# Recognition of an EfeO-type cupredoxin-like domain by a helical minibinder

The surface covered by the binder consisted of a short helix and several neighbouring loops. It offered exposed hydrophobic side chains, the bare backbone of glycines and a scattering of acidic groups. It belonged to an EfeO-type cupredoxin-like domain-containing protein from an Actinomycetes bacterium, and a 66-residue minibinder lay against it with two helices.

Target sequence: MRDDPVSLHRRRRLARWAVLGLSLALLCPACSDTHSARPGSVTDVAVKDFHIGPGKTHVSAGQVAFRVHNGGPSTHEFVVARTDLGDADLPLGPDGLSVDEDSPQIHVVTEDSELDIGESRVLVASLPPGHYVFYCNLEGHYLGGMHASLVVS

Starting binder sequence: DKEELLEMMRRAAKIYLKQNKDATFEQLIEFIKNFLKVLEKYLEEGEIDAEEKKEAFDEFKKEFKQ

In silico complex, binder last:
């Protein structure tokens, strides 16, 4: 048992995208280059001032790779969260200018808190079936249009 | 441009009003002013001058006063 019964309630701050490769030793007799589990789905995500554009709006459940590119001109965050809410319906935090990431209505799965101008990153997460949203949580960016949806099934 | 800024204000207003159903027009305008203040450094980089910002804000106010 990886989790104790007392800590069964998952910590909301941490997403675990690095999964222990339980069978990696059996699959790499000579292929050390492909040692990690392969994602079942890949989608590009374009990020820029006041826009997030995923290349796909639907992916298969399992390990998903997000190939995120920040076209600028600002630095951005890229957050992936599970929620039943629409991407334009996320609760605002106390500043009124950002998403309330402590709301019980959303569950952050993974994030990159600093995508520099022109930077590309790959984020891998294990996504069960459900509705997911993307957003940037820098002040005013969510309100300005930096949100999108993904269906995982 | 002015149309992009107006659309950003519309989006922000929709989100705010869904979560603040009792908000007055004055409260909405104060919220939008704060939103525009936060965006100010990006507007300078984004080629929107003070006249375009004022025109967009005036149009927003007319649109939402109803």
């Amino acid at each position: 048992m990886r989790d104790d019964p007392v800590s069964l309630h998952r910590r909301r701050r941490l997403a675990r995208w690095a999964v222990l490769g339980l069978s990696l030793a059996l699959l790499c007799p000579a292929c050390s280059d492909t040692h990690s589990a392969r994602p079942g789905s890949v989608t590009d995500v374009a990020v820029k001032d006041f826009h997030i554009g995923p290349g796909k709006t639907h992916v298969s459940a399992g390990q998903v790779a997000f190939r995120v590119h920040n076209g600028g001109p600002s630095t951005h965050e890229f957050v992936v969260a599970r929620t039943d809410l629409g991407d334009a319906d996320l609760p605002l935090g106390p500043d009124g200018l950002s998403v309330d990431e402590d709301s019980p209505q959303i569950h952050v799965v993974t994030e990159d808190s600093e995508l520099d101008i022109g930077e590309s990153r790959v984020l891998v997460a294990s996504l069960p079936p459900g509705h997911y949203v993307f957003y940037c949580n820098l002040e005013g960016h969510y309100l300005g249009g930096m949100h999108a949806s993904l269906v995982v099934s | 441009d002015k149309e992009e800024l107006l659309e950003m204000m519309r989006r922000a207003a929709k989100i705010y009003l869904k979560q603040n159903k009792d908000a007055t027009f004055e409260q909405l305008i104060e919220f939008i002013k704060n939103f525009l203040k936060v965006l100010e450094k990006y507007l300078e980089e984004g080629e929107i001058d003070a006249e375009e910002k004022k025109e967009a804000f005036d149009e927003f106010k007319k649109e939402f006063k109803q």

Nothing here was measured: the structures were computed, and the effect of each change was judged from how a predictive model rated the interface. Each variant was built on, and compared with, the best design so far, called the template.

## The polar edge at target D49, S74 and H141

G46N, in the binder's second helix, scored above the starting design and became the template. Neither glycine nor asparagine held a steady contact with the target, and binder Y42 lost its packing against target S74 and H141, so the contacts did not explain the gain. Replacing a flexible glycine may have steadied the helix.

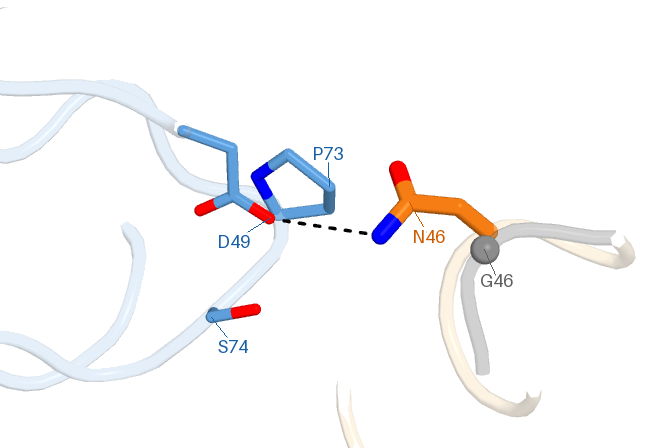
G46N near target D49, P73 and S74, with the old binder laid onto the new pose, the old side chain in gray, the new one in orange and target residues in blue. In every panel, a dashed line is a polar contact in that particular model; only those that persist from model to model count as bonds in the text.

Y42D, a turn earlier, was expected to enhance affinity greatly and was carried forward. In the template, the tyrosine had only packed against target F50. Aspartate kept that contact and hydrogen-bonded to target S74 and H141, while binder M8, L39 and N46 gained packing against target G144, G140 and D49, respectively. A short hydrogen-bond acceptor apparently suited this site well enough to offset the nearby negative charge of target D49.

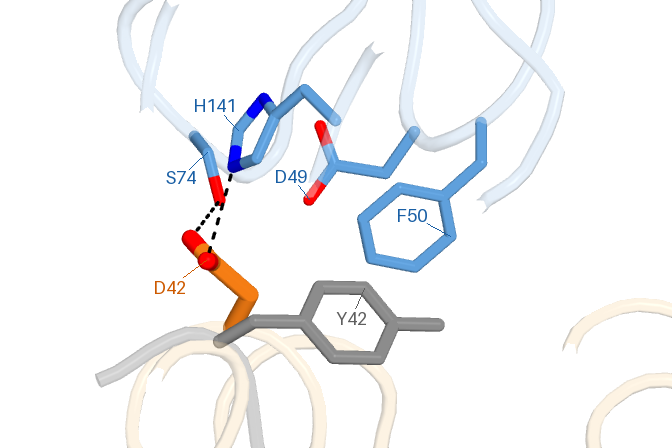
Y42D with target D49, F50, S74 and H141.

## The hydrophobic centre and its margin

F35L gave a poorer predicted binder. The phenylalanine, in the second helix, had lain across target G140, L143 and G144, whereas leucine reached only the first two. Glycines leave the backbone exposed, and a broad ring probably covered that flat patch better than a smaller, branched side chain.

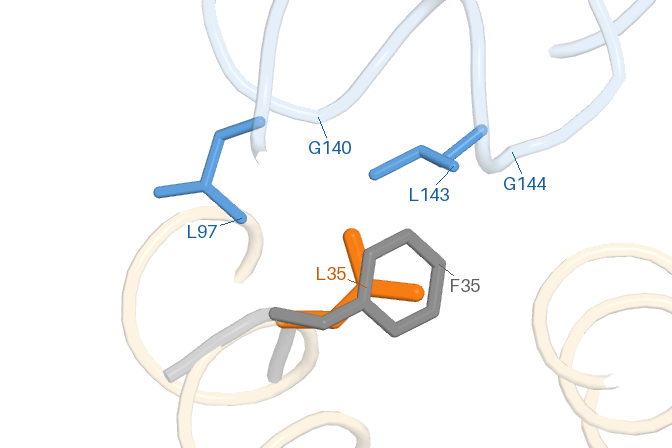
F35L with target L97, G140, L143 and G144.

The double change L39A/L43F scored far below the template. Alanine gave up the packing of binder L39 against target F50 and G140, while phenylalanine at binder position 43 settled against F50, which its predecessor had only grazed. The new contact may have been poor compensation for a gap nearer the centre, although the two changes were not tested separately.

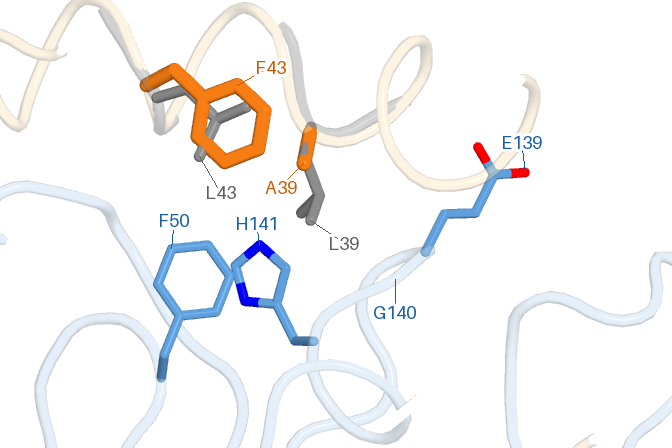
L39A/L43F with target F50, E139, G140 and H141.

D42Q was expected to reduce affinity. Glutamine removed the like-charge pairing with target D49 and still packed against target F50, but the hydrogen bonds to target S74 and H141 disappeared. Those bonds seemed to be worth more than relief from the repulsion, and the longer, neutral amide did not reproduce them.

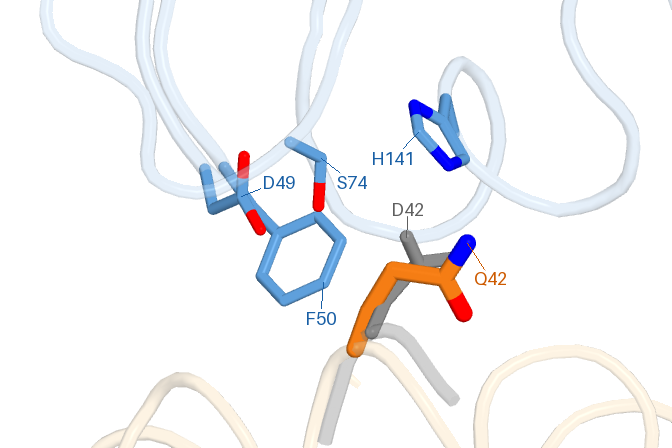
D42Q with target D49, F50, S74 and H141.

## The target loop from A88 to L92

Q19E, in the binder's first helix, yielded a much poorer predicted binder. Glutamine had hydrogen-bonded to the backbone of target L90 and L92 and packed against P91. Glutamate merely packed against target L92, and binder L39 lost contact with target F50. Although almost the same shape as an amide, a carboxylate cannot donate a hydrogen bond to a backbone carbonyl, which plausibly accounted for the loss.

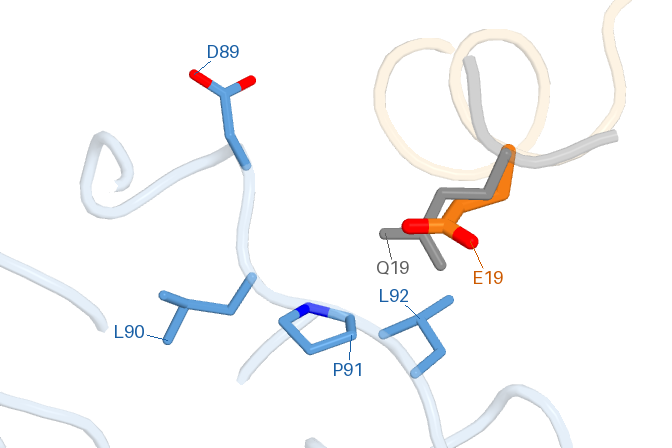
Q19E with target D89, L90, P91 and L92.

Next door, K18F scored below the template. The lysine had formed a salt bridge with target D89, which the phenylalanine scarcely reached. A large nonpolar ring may have been ill suited to this polar rim, where it found little to pack against.

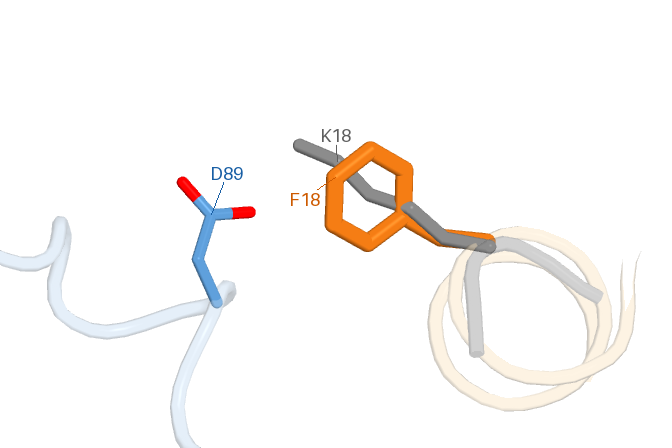
K18F beside target D89.

A large drop in affinity was predicted for I15M. From the first helix, isoleucine had packed against target L92, Y142 and L143; methionine kept the last two but exchanged L92 for A88. Binder F31 and F35 gained contact with target L97, but binder A12 lost target L143, Q19 lost its bond to the target L92 backbone, and E45 lost target P73. Such scattered effects suggested that the longer, more flexible side chain altered how the whole binder sat.

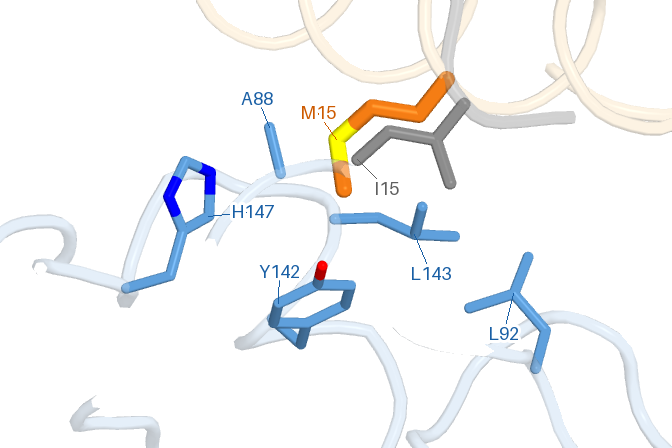
I15M with target A88, L92, Y142, L143 and H147.

## Around target G140 and L143

L39F/D42S scored far below the template. Phenylalanine retained the leucine's contacts with target F50 and G140 and added H141 and G144. Serine still packed against target F50 but made neither of the aspartate's hydrogen bonds. Their loss probably contributed, as with D42Q, though crowding by the ring could not be excluded. More contacts had not meant a better predicted interface.

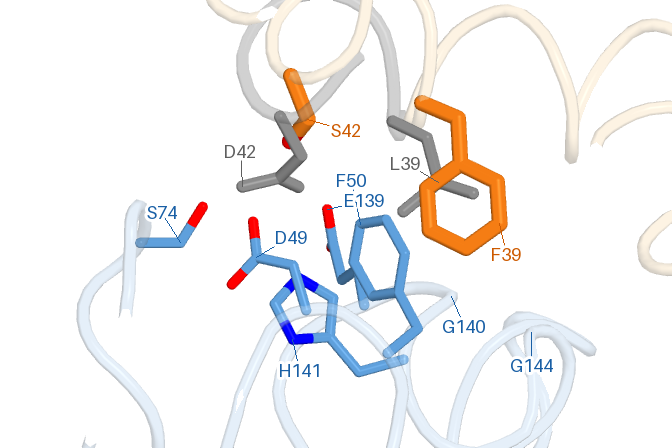
L39F/D42S with target D49, F50, S74, E139, G140, H141 and G144.

F31A was also a much poorer predicted binder. The ring, in the second helix, had rested on target L143, and alanine made no lasting contact; new packing between binder Q19 and target L92 did not make up for it. Binder A12, I15, F31 and F35 had together surrounded target L143, so removing the ring likely opened one side of that hydrophobic enclosure.

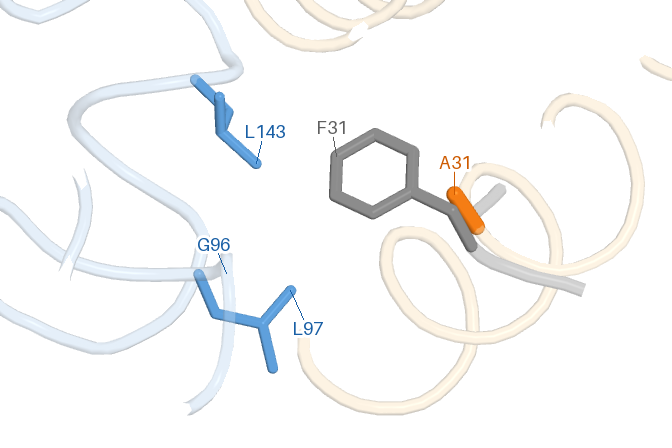
F31A with target G96, L97 and L143.

V38L was expected to reduce affinity sharply. Both side chains packed against target L97 and E139, so the local contacts offered no clear explanation. Elsewhere, binder Q19 gained packing against target L92 and binder L39 lost target F50. The extra carbon may have pushed the second helix out of its close fit.

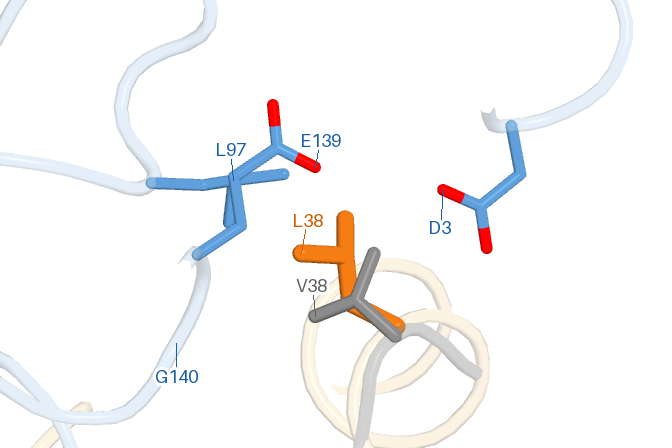
V38L with target D3, L97, E139 and G140.

The combination I15M/F31H fell far below the template in score. Methionine again traded target L92 for A88, histidine touched target G96 instead of L143, and binder Q19 picked up packing against target L92. Because I15M had been very unfavorable alone, the histidine's share could not be judged, but it clearly provided no rescue.

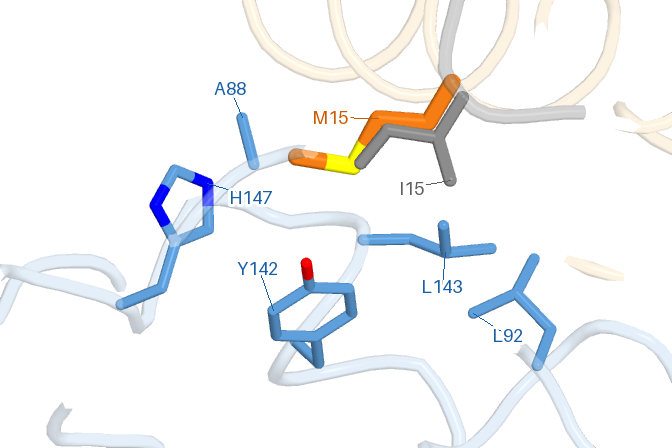
The I15M change of this pair, with target A88, L92, Y142, L143 and H147.

## The flank at target F50 and P73

M8I/E45K, with one change in each helix, was a better predicted binder and became the template. Isoleucine kept the methionine's contact with target F50 but not G144, and lysine packed against target S74 as well as P73, which glutamate had already touched. Binder R11 gained a hydrogen bond to the target F50 backbone and packing against G144. Binder Q19 gained packing against target L92, while binder D42 lost target F50. The smaller residue may have made room for R11, and lysine may have suited the acidic surroundings, but neither change could be credited alone.

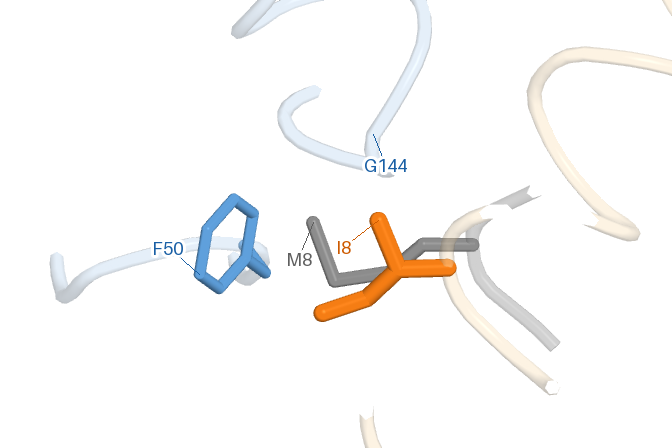
The M8I change of this pair, with target F50 and G144.

K45R scored about level with the new template and was not retained. Arginine preserved the packing against target P73 and S74 and added a hydrogen bond to S74. At an edge where water probably competed for such bonds, either long, basic side chain seemed adequate.

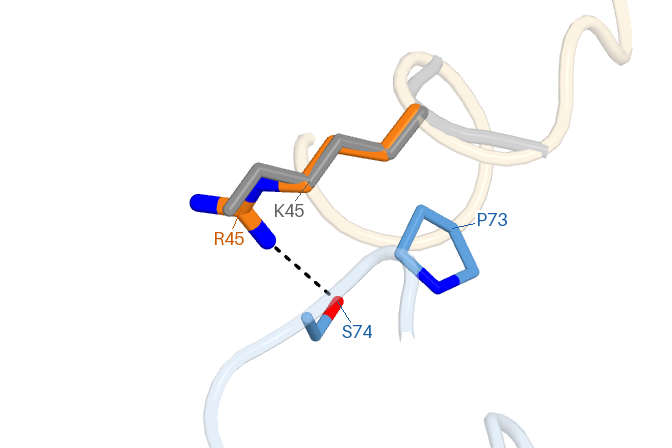
K45R with target P73 and S74.

## The rim at target D89, L90 and L97

K18D left the expected affinity essentially unchanged, and lysine stayed. The salt bridge with target D89 gave way to two neighbouring negative charges, at no apparent cost. The earlier result with K18F was therefore hard to blame on the lost bridge alone. Although the templates differed, the two variants suggested that polarity mattered more here than the sign of the charge.

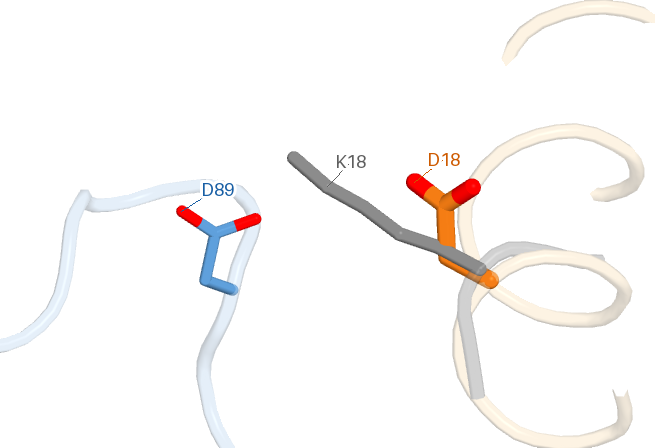
K18D beside target D89.

T24S/N34T was neither a better nor a poorer predicted binder and was set aside. Binder position 24, in a loop, had no steady target contact with either residue. Threonine in the second helix packed against target L97, which asparagine had only brushed, while binder D42 lost packing against target H141. These small shifts may have been unimportant or may have cancelled out.

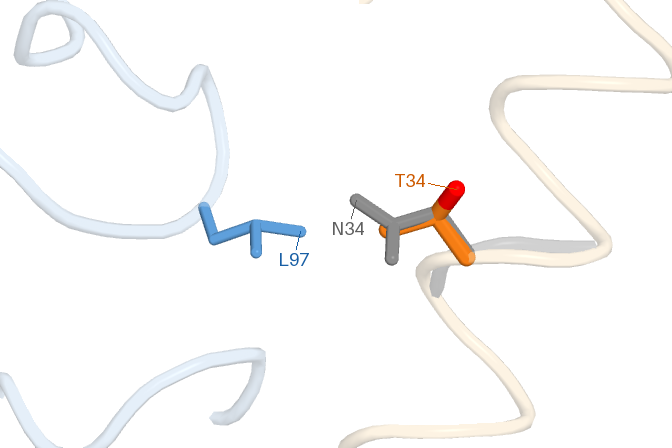
The N34T change of this pair, beside target L97.

Q19W scored much the same as the template, which kept its glutamine. Tryptophan preserved the hydrogen bond to the target L90 backbone and extended the packing from L92 alone to L90, P91 and L92. Its ring NH can donate a hydrogen bond, as glutamine can and glutamate cannot. Donor chemistry thus appeared to count for more than size.

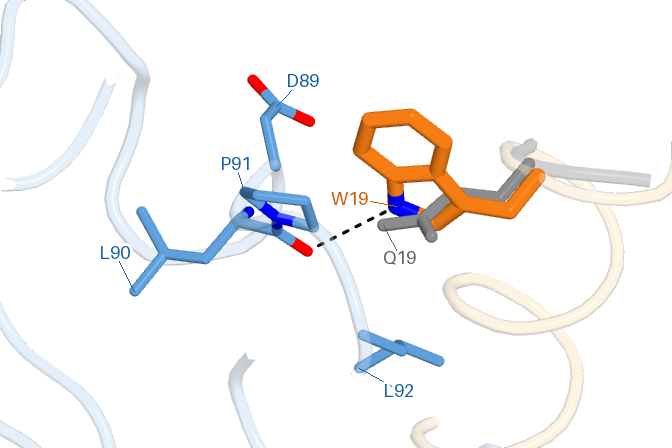
Q19W with target D89, L90, P91 and L92.

## Between target G140 and D49

L39Y/N46Q was expected to reduce affinity substantially. Tyrosine kept the leucine's contact with target F50 but lost G140. Binder N46 had by now been hydrogen-bonded to target D49 and packed against D49 and P73, whereas glutamine hardly reached either. Binder V38 also lost target L97, and binder D42 lost packing against target H141. The larger side chains may have unseated the second helix, although their separate effects were unknown.

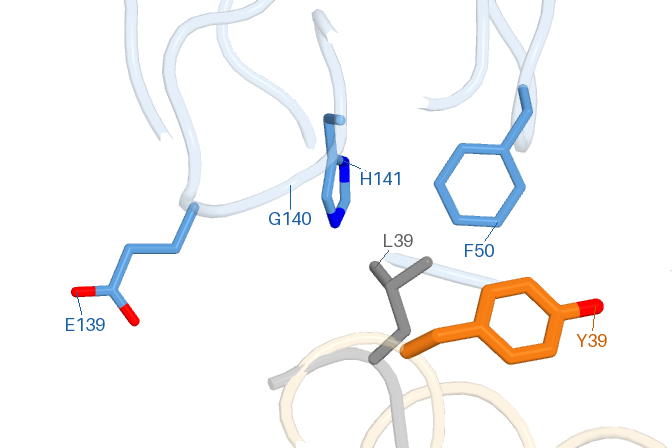
The L39Y change of this pair, with target F50, E139, G140 and H141.

## The assembled interface

The best design overall carried M8I/Y42D/E45K/G46N. It scored far above the starting design, and its interface was predicted with confidence.

Final binder sequence: DKEELLEIMRRAAKIYLKQNKDATFEQLIEFIKNFLKVLEKDLEKNEIDAEEKKEAFDEFKKEFKQ

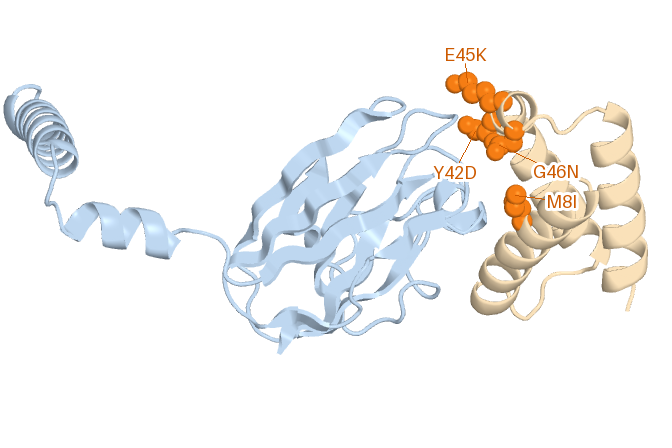
The whole final complex, with the target in pale blue, the binder in pale orange and the side chains that differ from the start as orange spheres.

The predictions favored a closely fitted hydrophobic centre. Binder I15, F31 and F35 gathered around target L143, with the F35 ring also covering target G140 and G144, and compact V38 met target L97 and E139. Leucine was preferred at binder position 39, against target F50 and G140, although every replacement came with a second change.

Around that centre, the predictions favored well-placed polar groups: aspartate at binder position 42 for target S74 and H141, a hydrogen-bond donor at 19 for the target L90 backbone, and asparagine at 46 beside target D49. Isoleucine at binder position 8 and lysine at 45 were favored as a pair, with arginine an equal alternative at 45. Binder position 18 accepted either charge.

The changes to avoid, by these predictions, were smaller side chains at binder positions 31 and 35, longer ones at 15 and 38, phenylalanine at 18, a carboxylate at 19, and any that gave up the two hydrogen bonds at 42.